# Designing a nanobody against a polymerase nucleotidyl transferase domain-containing protein

The target is a polymerase nucleotidyl transferase domain-containing protein from Cyanobacteriota.

Target sequence: MNYLGSSTLTAQIPIAHGLMISGESLKKICQHWQIVELSLFGSILREDFNVDSDIDVLVEFAAAARITFFDLDVIEQQLSQLFNRPVDVVTKPAIQQSHNPIRRQNILANSKVIYEQR

Starting nanobody, numbered sequentially along the chain: EVQLVESGGGLVQPGGSLRLSCAASGFLSSSFAFIGWVRRAPGKGEELVAYYVLQLRYTDYADSVKGRFTISADISKNTAYLQMNSLRVEDTAVYYCAKIEFIGGELEVHWGQGTLVTVSS

Predicted structure:
Amino acid sequence: MNYLGSSTLTAQIPIAHGLMISGESLKKICQHWQIVELSLFGSILREDFNVDSDIDVLVEFAAAARITFFDLDVIEQQLSQLFNRPVDVVTKPAIQQSHNPIRRQNILANSKVIYEQR
Amino acid sequence: EVQLVESGGGLVQPGGSLRLSCAASGFLSSSFAFIGWVRRAPGKGEELVAYYVLQLRYTDYADSVKGRFTISADISKNTAYLQMNSLRVEDTAVYYCAKIEFIGGELEVHWGQGTLVTVSS
């Protein structure tokens, strides 16, 4: 994959496995929905990621955010357009409340942050 | 403002080696940090040669340099390196270091001034 210089990198950032996303779009989605932390987990972090793999995303919202299940569906759609692949969103409270300790530990211990407000 | 300073370019014969350095005036500590090398030969477009995404521990290379070039970083010195082995005439170009990061939710892109690599007998 060839870049055409500084303006190309401003428009698109490399992630992994040849995936390129708009950094500006990621920022706008996160700011609009009050996402304070967005992390990747699952197969995108491994060598077995392929054309059939979904993108697994862990999100944390600001404490004041009022996010409904309908909002989560919209967020998934927006992130799926960003990654040009299906995206599955898991919220941090949902995984922390999970009664499956193996899933909870695997996701929280192995996720990698790619967007964070500070 | 973050500033990137490249060094290590020069004239070398085909088959030779060079190591490029990219020293950052800031540090590589954000939720996302890409550091990479882009080259531009006269009359040609720019090519992303090698890069590292720190948080994902992901490296990749252009097909044209795979197996010959290696990117690395020394976090304690805020410096990235490009080891270039088995150099060819077609590797002749100005090499630029680039850094992309999110700082406080804002996307920042920084470029170095470039360092010339000439491969010629």
């Amino acid at each position: 994959m060839n870049y055409l210089g500084s303006s190309t990198l401003t428009a698109q950032i490399p992630i992994a496995h040849g995936l390129m996303i708009s950094g500006e779009s990621l920022k706008k989605i996160c700011q609009h929905w009050q996402i304070v932390e967005l992390s990747l987990f699952g197969s995108i972090l491994r060598e077995d990621f392929n054309v059939d793999s979904d993108i697994d995303v862990l999100v944390e919202f600001a404490a004041a955010a009022r996010i409904t299940f309908f909002d989560l569906d919209v967020i998934e759609q927006q992130l799926s357009q960003l990654f040009n692949r299906p995206v599955d969103v898991v919220t941090k409270p949902a995984i922390q409340q999970s009664h499956n300790p193996i899933r909870r530990q695997n996701i929280l211990a192995n996720s990698k942050v790619i967007y964070e407000q500070r | 403002e973050v500033q990137l300073v490249e060094s290590g370019g020069g004239l070398v014969q085909p088959g030779g080696s060079l190591r490029l350095s990219c020293a950052a005036s800031g540090f590589l500590s954000s939720s996302f940090a890409f550091i990479g090398w882009v080259r531009r030969a006269p009359g040609k477009g720019e090519e992303l040669v090698a890069y590292y995404v720190l948080q994902l521990r992901y490296t990749d290379y252009a097909d044209s340099v795979k197996g010959r070039f290696t990117i690395s970083a020394d976090i304690s010195k805020n410096t990235a390196y490009l080891q270039m082995n088995s150099l060819r005439v077609e590797d002749t170009a100005v090499y630029y270091c680039a850094k992309i990061e999110f700082i406080g939710g804002e996307l920042e892109v920084h470029w170095g001034q470039g360092t010339l690599v000439t491969v010629s007998s």

All structures and binding effects described here are predicted by computation, and none is measured.

## The loops facing the target's strands and helices

Trial 1. What happens when the starting nanobody takes Val53Ala in CDR2 and Phe102Tyr in CDR3?

Result: The modelled interface deteriorates sharply, so the start remains the working design. Val53 only grazes target Pro14 and Ile15, while Phe102 rests against target Gly23, Leu26, Lys27 and Tyr115. The variant cannot be placed reliably on the target. An added hydroxyl may be hard to accommodate at 102, but either substitution could be responsible.

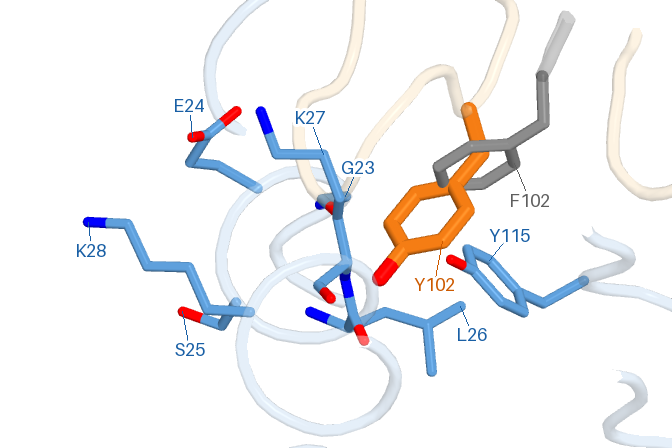
Phe102Tyr is overlaid on the earlier pose near target Leu26, Lys27 and Tyr115, with the old side chain gray, the new one orange and target residues blue. Each close-up shows one of several predicted models, with close polar atoms joined by dashes; only those that persist from model to model count as bonds in the text.

Trial 2. How does the binder fare with Ser31Asn in CDR1 and Glu106Asp in CDR3?

Result: It is far inferior by the score, with no dependable binding geometry. Ser31 lightly touches target Val113 and Glu116, and Glu106 forms a salt bridge with target Lys27. Aspartate keeps the charge but is one carbon shorter and may reach the lysine poorly, though its effect is not isolated.

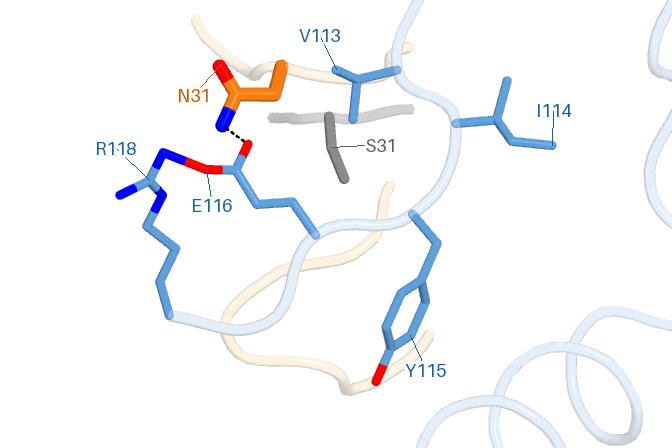
Ser31Asn is shown near target Val113 and Glu116.

Trial 3. What do Leu56Val and Tyr58Phe do in CDR2?

Result: The predicted effect is strongly negative. Leu56 lies against target Ile15 and Lys112, while Tyr58 contacts target Ala16 and hydrogen-bonds to the backbone of target His17. The variant's placement is uncertain. Shortening one side chain and removing the other's hydroxyl could each loosen this loop's hold.

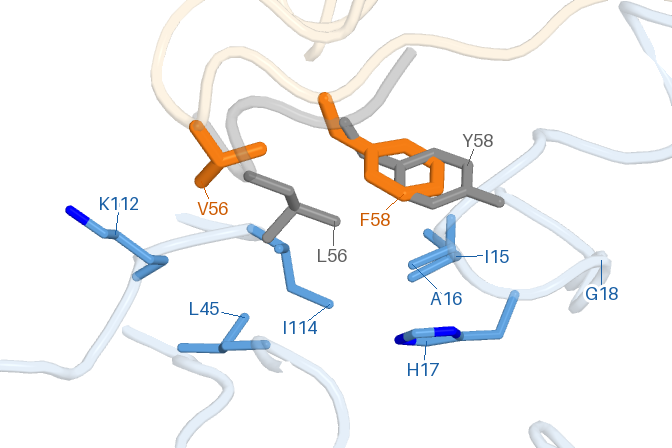
Leu56Val and Tyr58Phe are overlaid on the earlier pose beside target Ile15, Ala16, His17 and Lys112.

Trial 4. What follows from pairing Glu106Asp with Leu107Tyr in CDR3?

Result: The modelled interface deteriorates greatly, and no clear pose emerges. Leu107 sits against target Gly23, in the helix that also offers Lys27 to binder Glu106. Tyrosine may crowd this close approach, or the shorter acid may weaken the salt bridge.

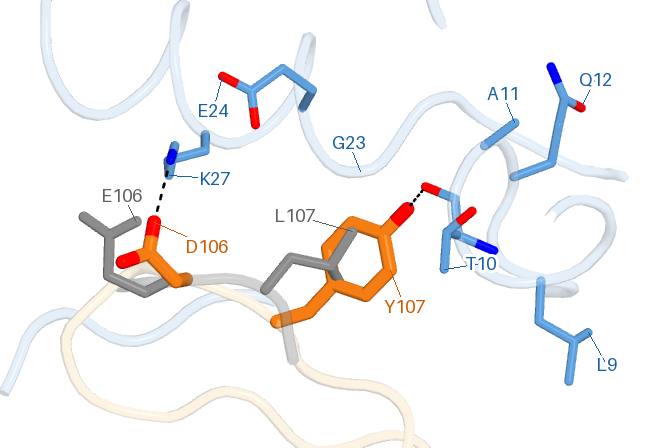
Glu106Asp and Leu107Tyr appear with target Thr10, Gly23 and Lys27.

## Around target Pro14, Lys112 and Tyr115

Trial 5. How do Phe34Trp in CDR1 and Leu56Phe in CDR2 affect the design?

Result: The modelled interface improves, and both substitutions enter the working design. Trp34 keeps the contacts with target Leu9 and Pro14, adds Ile13, and hydrogen-bonds to the Pro14 backbone, which a phenylalanine ring cannot do. Phe56 gives up target Ile15 but keeps Lys112 and reaches Leu40, Leu45 and Ile114, a largely hydrophobic patch suited to a broad ring.

Elsewhere, binder Arg40 gains packing and a hydrogen bond with target Tyr3, and binder Tyr51 reaches target Ile15. Both substitutions plausibly help, but their shares cannot be separated.

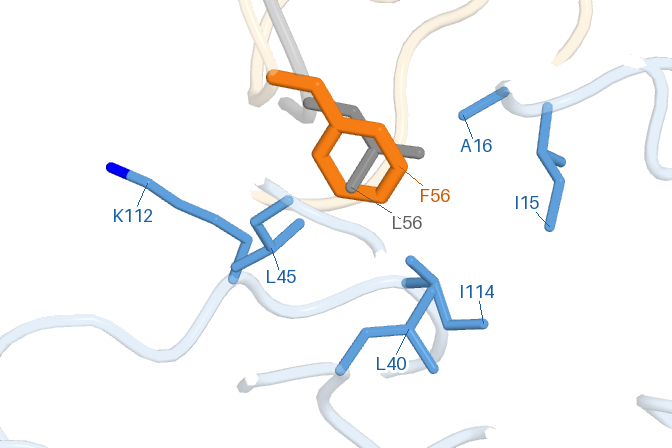
Leu56Phe is shown among target Leu40, Leu45, Lys112 and Ile114.

Trial 6. What is the effect of Phe32Tyr in CDR1 together with Phe102Leu?

Result: The variant is far inferior by the score. In the working design, Phe32 meets target Ile15 and Ile114, and Phe102 spans target Gly23, Leu26, Lys27 and Tyr115. With both rings altered and no trustworthy pose, this trial alone cannot show which change matters.

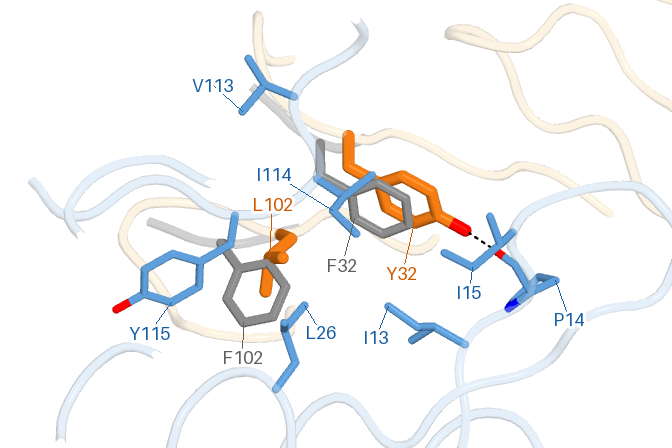
Phe32Tyr and Phe102Leu appear with target Ile15, Leu26, Ile114 and Tyr115.

Trial 7. What does Phe102Leu do alone?

Result: Its predicted effect is strongly negative, and this substitution suffices to leave the binder without a reliable placement. Leucine is still hydrophobic, so the site between target Leu26 and Tyr115 probably depends on the size and flat shape of phenylalanine.

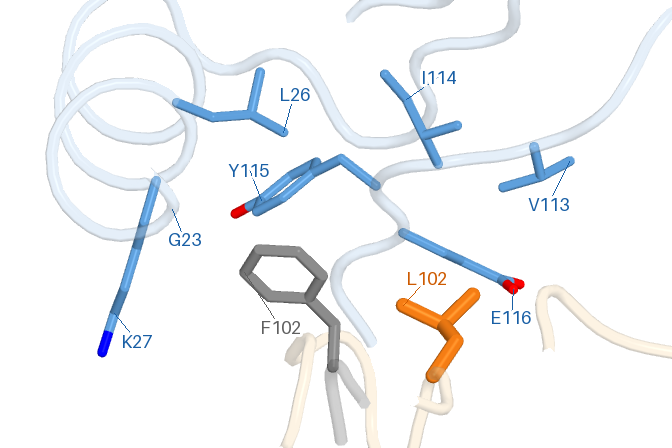
Phe102Leu is shown with target Gly23, Leu26, Lys27 and Tyr115.

## The target's C-terminal end and neighbouring surfaces

Trial 8. How does the binder respond to Leu28Thr in CDR1 and Gly104Asp in CDR3?

Result: The modelled interface deteriorates. Neither residue at 28 touches the target consistently. Gly104 skims target Glu116, Gln117 and Arg118, whereas Asp104 hydrogen-bonds to the Arg118 backbone. Binder Trp111 also gains target Ser6, but binder Arg40 and Tyr96 lose target Tyr3. Those distant losses may outweigh the new bond.

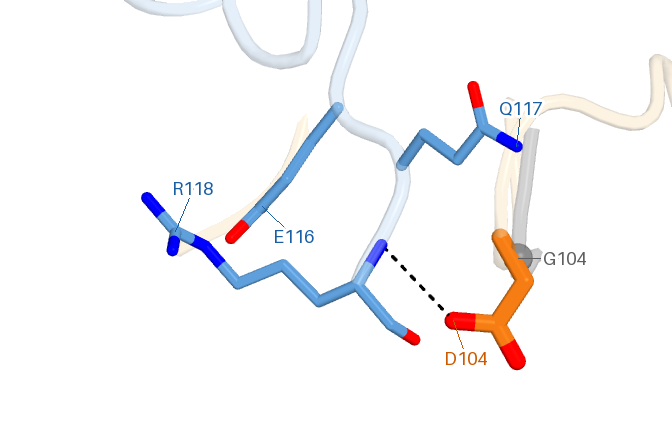
Gly104Asp is shown beside target Glu116, Gln117 and Arg118.

Trial 9. What comes of Tyr51Asn in CDR2 combined with Phe102Ile?

Result: By the score, the pair is far inferior, and its pose is unresolved. It removes the Tyr51 ring from target Pro14 and Ile15 and the Phe102 ring from its site beside target Tyr115. Given trial 7, isoleucine could explain the decline, leaving the cost of Asn51 unknown.

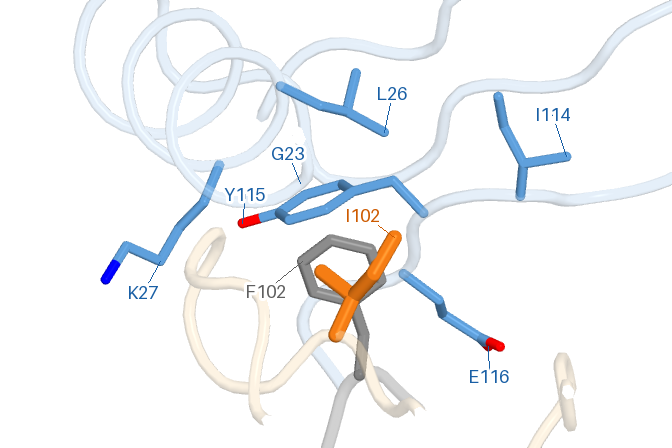
Phe102Ile is overlaid on the earlier pose near target Leu26, Lys27 and Tyr115.

Trial 10. What happens with Trp34Phe and Gly104Leu?

Result: The predicted effect is negative. Leu104, like glycine, only brushes the target's last residues. Phe34 retains target Leu9 and Pro14 but loses Ile13 and the bond to the Pro14 backbone. Other contacts shift both ways: binder Leu48 gains target Leu9, for example, while binder Arg40 loses target Tyr3. This fits a useful role for tryptophan, although replacing the flexible glycine may also cost something.

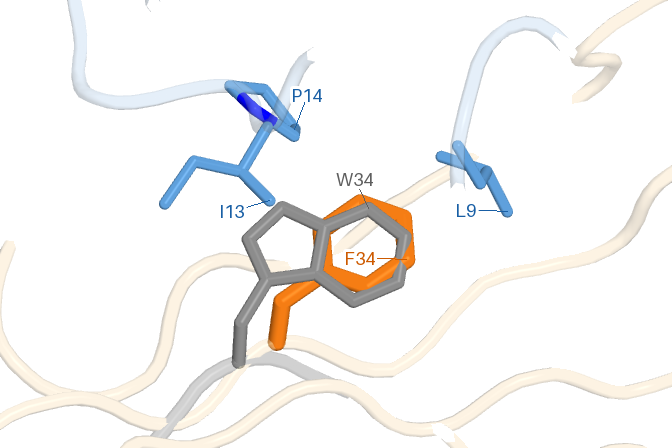
Trp34Phe appears with target Leu9, Ile13 and Pro14.

Trial 11. How does Arg57Gly in CDR2 change the design?

Result: The variant is inferior by the score. Neither residue has a lasting target contact, so direct interactions do not explain this. Neighbouring Phe56 gains target Ile15 and Ala16, and Tyr58 bonds to the backbone of target Gly18, but Trp34 loses target Ile13 and its hydrogen bond to Pro14. Glycine may loosen the loop and alter how the binder sits.

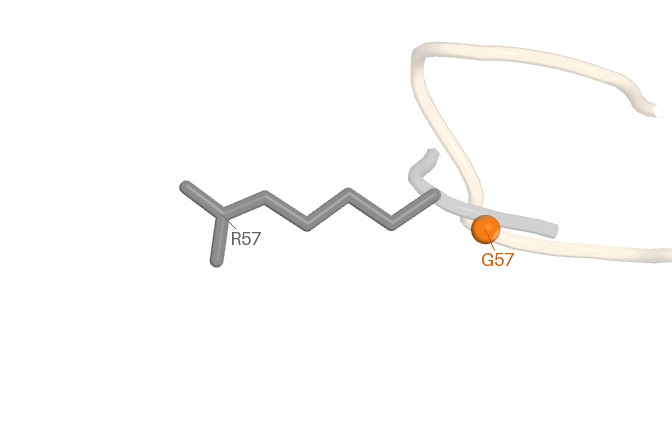
Arg57Gly is shown with no target residue close enough to draw.

Trial 12. What do Phe56Leu and Phe102Asp do together?

Result: The modelled interface deteriorates severely, leaving no credible pose. Leucine offers less surface to the patch around target Leu40 and Leu45, but the starting design tolerates it. Aspartate is the likelier cause, since it puts a charge where a nonpolar ring meets target Leu26 and Tyr115.

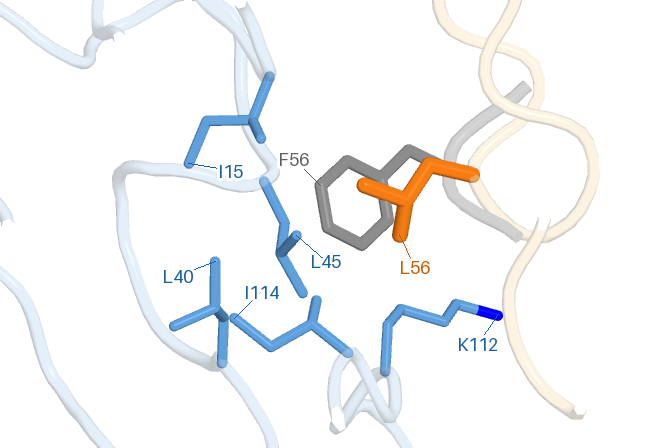
Phe56Leu is overlaid on the earlier pose near target Leu40, Leu45, Lys112 and Ile114.

Trial 13. What is the effect of Ser31Lys?

Result: The predicted effect is negative. Lys31 keeps serine's contact with target Glu116 and adds a salt bridge to it. As in trial 11, binder Phe56 and Tyr58 gain contacts while Trp34 loses target Ile13 and the Pro14 hydrogen bond. Binder Tyr51 also loses target Ile15. A surface salt bridge competes with water and may be too little compensation.

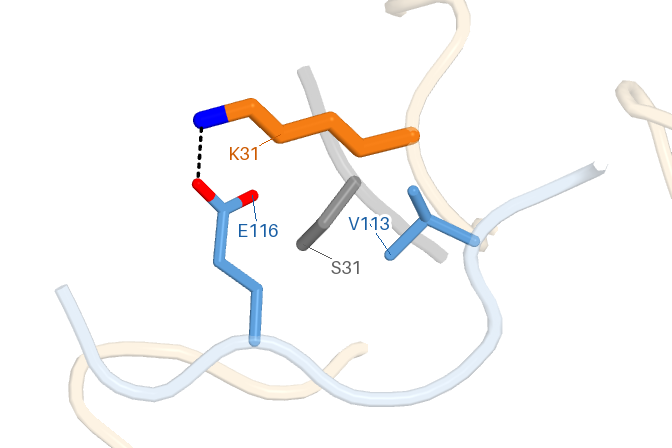
Ser31Lys appears beside target Val113 and Glu116.

Trial 14. How does the design fare with Phe56Asn and Phe102His?

Result: It is far inferior by the score and cannot be positioned with confidence. Phe56 covers target Leu40, Leu45, Lys112 and Ile114, and Phe102 lies against target Leu26 and Tyr115. Both replacements are smaller and more polar, probably a poor match for these surfaces, though neither is tested alone.

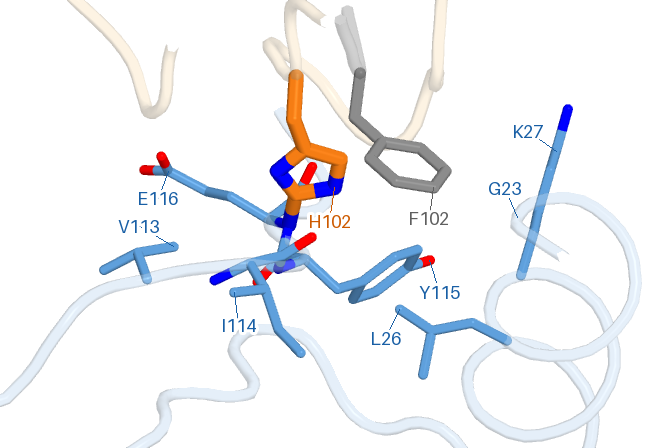
Phe102His is shown with target Leu26, Lys27 and Tyr115.

## The target backbone at Pro14, His17 and Glu116

Trial 15. What does Tyr58Gln do?

Result: The modelled interface deteriorates sharply, with no reliable pose remaining. Tyr58 lies on target Ala16 and His17 and hydrogen-bonds to the His17 backbone. Glutamine can also form hydrogen bonds, so the ring's packing, rigidity or reach appears to matter.

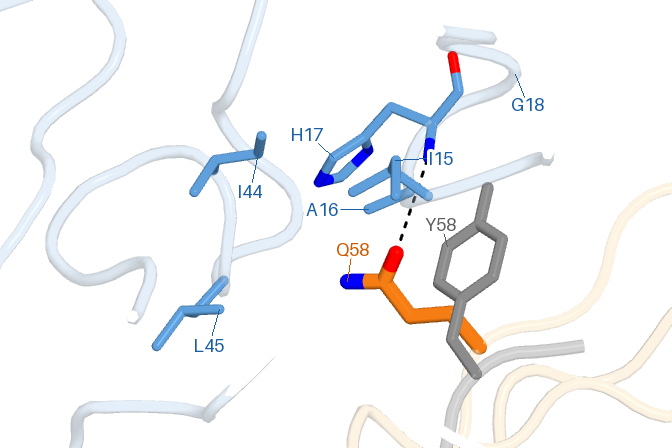
Tyr58Gln appears with target Ala16, His17 and Gly18.

Trial 16. What does Phe32Tyr do alone?

Result: The predicted effect is strongly positive, and Tyr32 joins the working design. It keeps target Ile15 and Ile114, adds Ile13 and Pro14, and hydrogen-bonds to the Pro14 backbone. The hydroxyl probably satisfies an exposed backbone group while the ring preserves hydrophobic packing.

Binder Trp34 gives up its own bond to target Pro14 and its Ile13 contact, and binder Ser31 leaves target Glu116. Meanwhile, binder Ser30 hydrogen-bonds to that glutamate, and Val53 and Phe56 gain target Pro14 and Ile15, respectively. Together with trial 7, this points to Phe102Leu as the problem in trial 6.

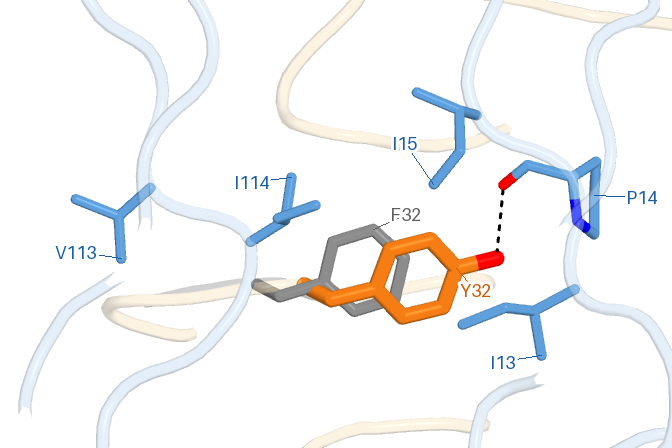
Phe32Tyr is shown with target Ile13, Pro14, Ile15 and Ile114.

Trial 17. What follows from Tyr51Phe in CDR2 and Gly105Lys in CDR3?

Result: The variant is far inferior by the score, and its placement is uncertain. Tyr51 rests on target Pro14, and Gly105 forms a backbone-to-backbone hydrogen bond with target Glu116. That close pairing may need glycine's small size or flexibility, but the lost hydroxyl at 51 could also contribute.

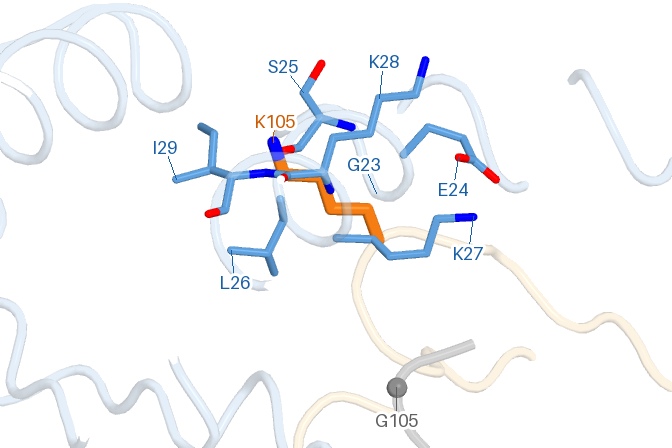
Gly105Lys is overlaid on the earlier pose near target Glu24, Lys27 and Lys28.

Trial 18. How do Tyr32Trp and Gly105His affect the design?

Result: Their predicted effect is strongly negative, with no dependable pose. Tryptophan may be too bulky for the site where Tyr32 bonds to target Pro14, and histidine may disturb the backbone pairing with target Glu116. Both variants that replace Gly105 fare badly, but neither isolates it.

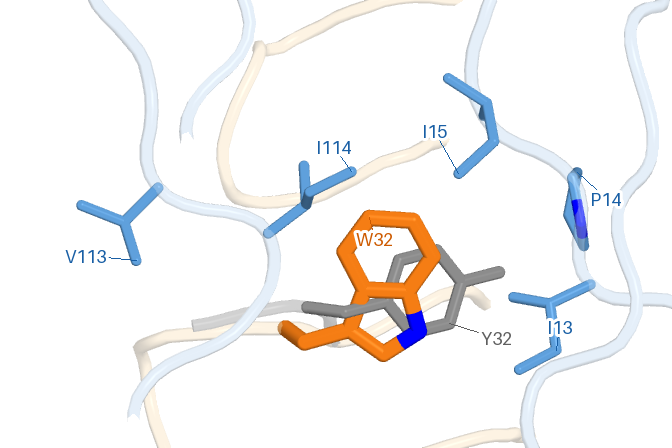
Tyr32Trp appears with target Ile13, Pro14, Ile15 and Ile114.

## The whole interface

The best design overall comes from trial 16. It carries Phe32Tyr, Phe34Trp and Leu56Phe and is far superior to the start by the score, with a confidently predicted interface.

Final sequence: EVQLVESGGGLVQPGGSLRLSCAASGFLSSSYAWIGWVRRAPGKGEELVAYYVLQFRYTDYADSVKGRFTISADISKNTAYLQMNSLRVEDTAVYYCAKIEFIGGELEVHWGQGTLVTVSS

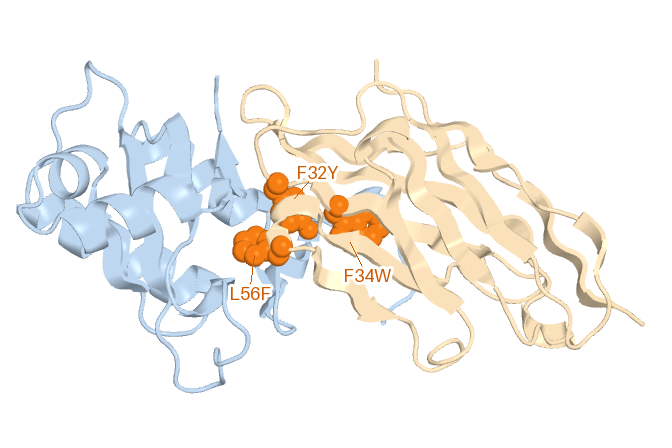
The final complex shows the target in pale blue and the binder in pale orange, with side chains that differ from the start as orange spheres.

The predictions favor aromatic side chains along the target's Ile13 to His17 stretch, together with hydrogen bonds to its backbone. The clearest evidence is for binder Tyr32, which bonds to target Pro14, and Tyr58, which in the final model covers target Ala16 and His17 and bonds to Gly18. Binder Trp34 and Phe56 are favored as a pair, the first over target Leu9 and Pro14 and the second over the patch containing target Leu40, Leu45 and Ile114.

In CDR3, the predictions favor keeping Phe102 against target Leu26 and Tyr115. They also support Gly105 for backbone pairing with target Glu116, Glu106 for the salt bridge to target Lys27, and Leu107 beside target Gly23. The evidence for these three, as for Tyr51 in CDR2, comes only from paired substitutions.

The models argue against aliphatic or polar replacements for binder Phe102, glutamine at 58, glycine at 57 and lysine at 31. An added polar contact at the rim is not enough when contacts elsewhere are lost.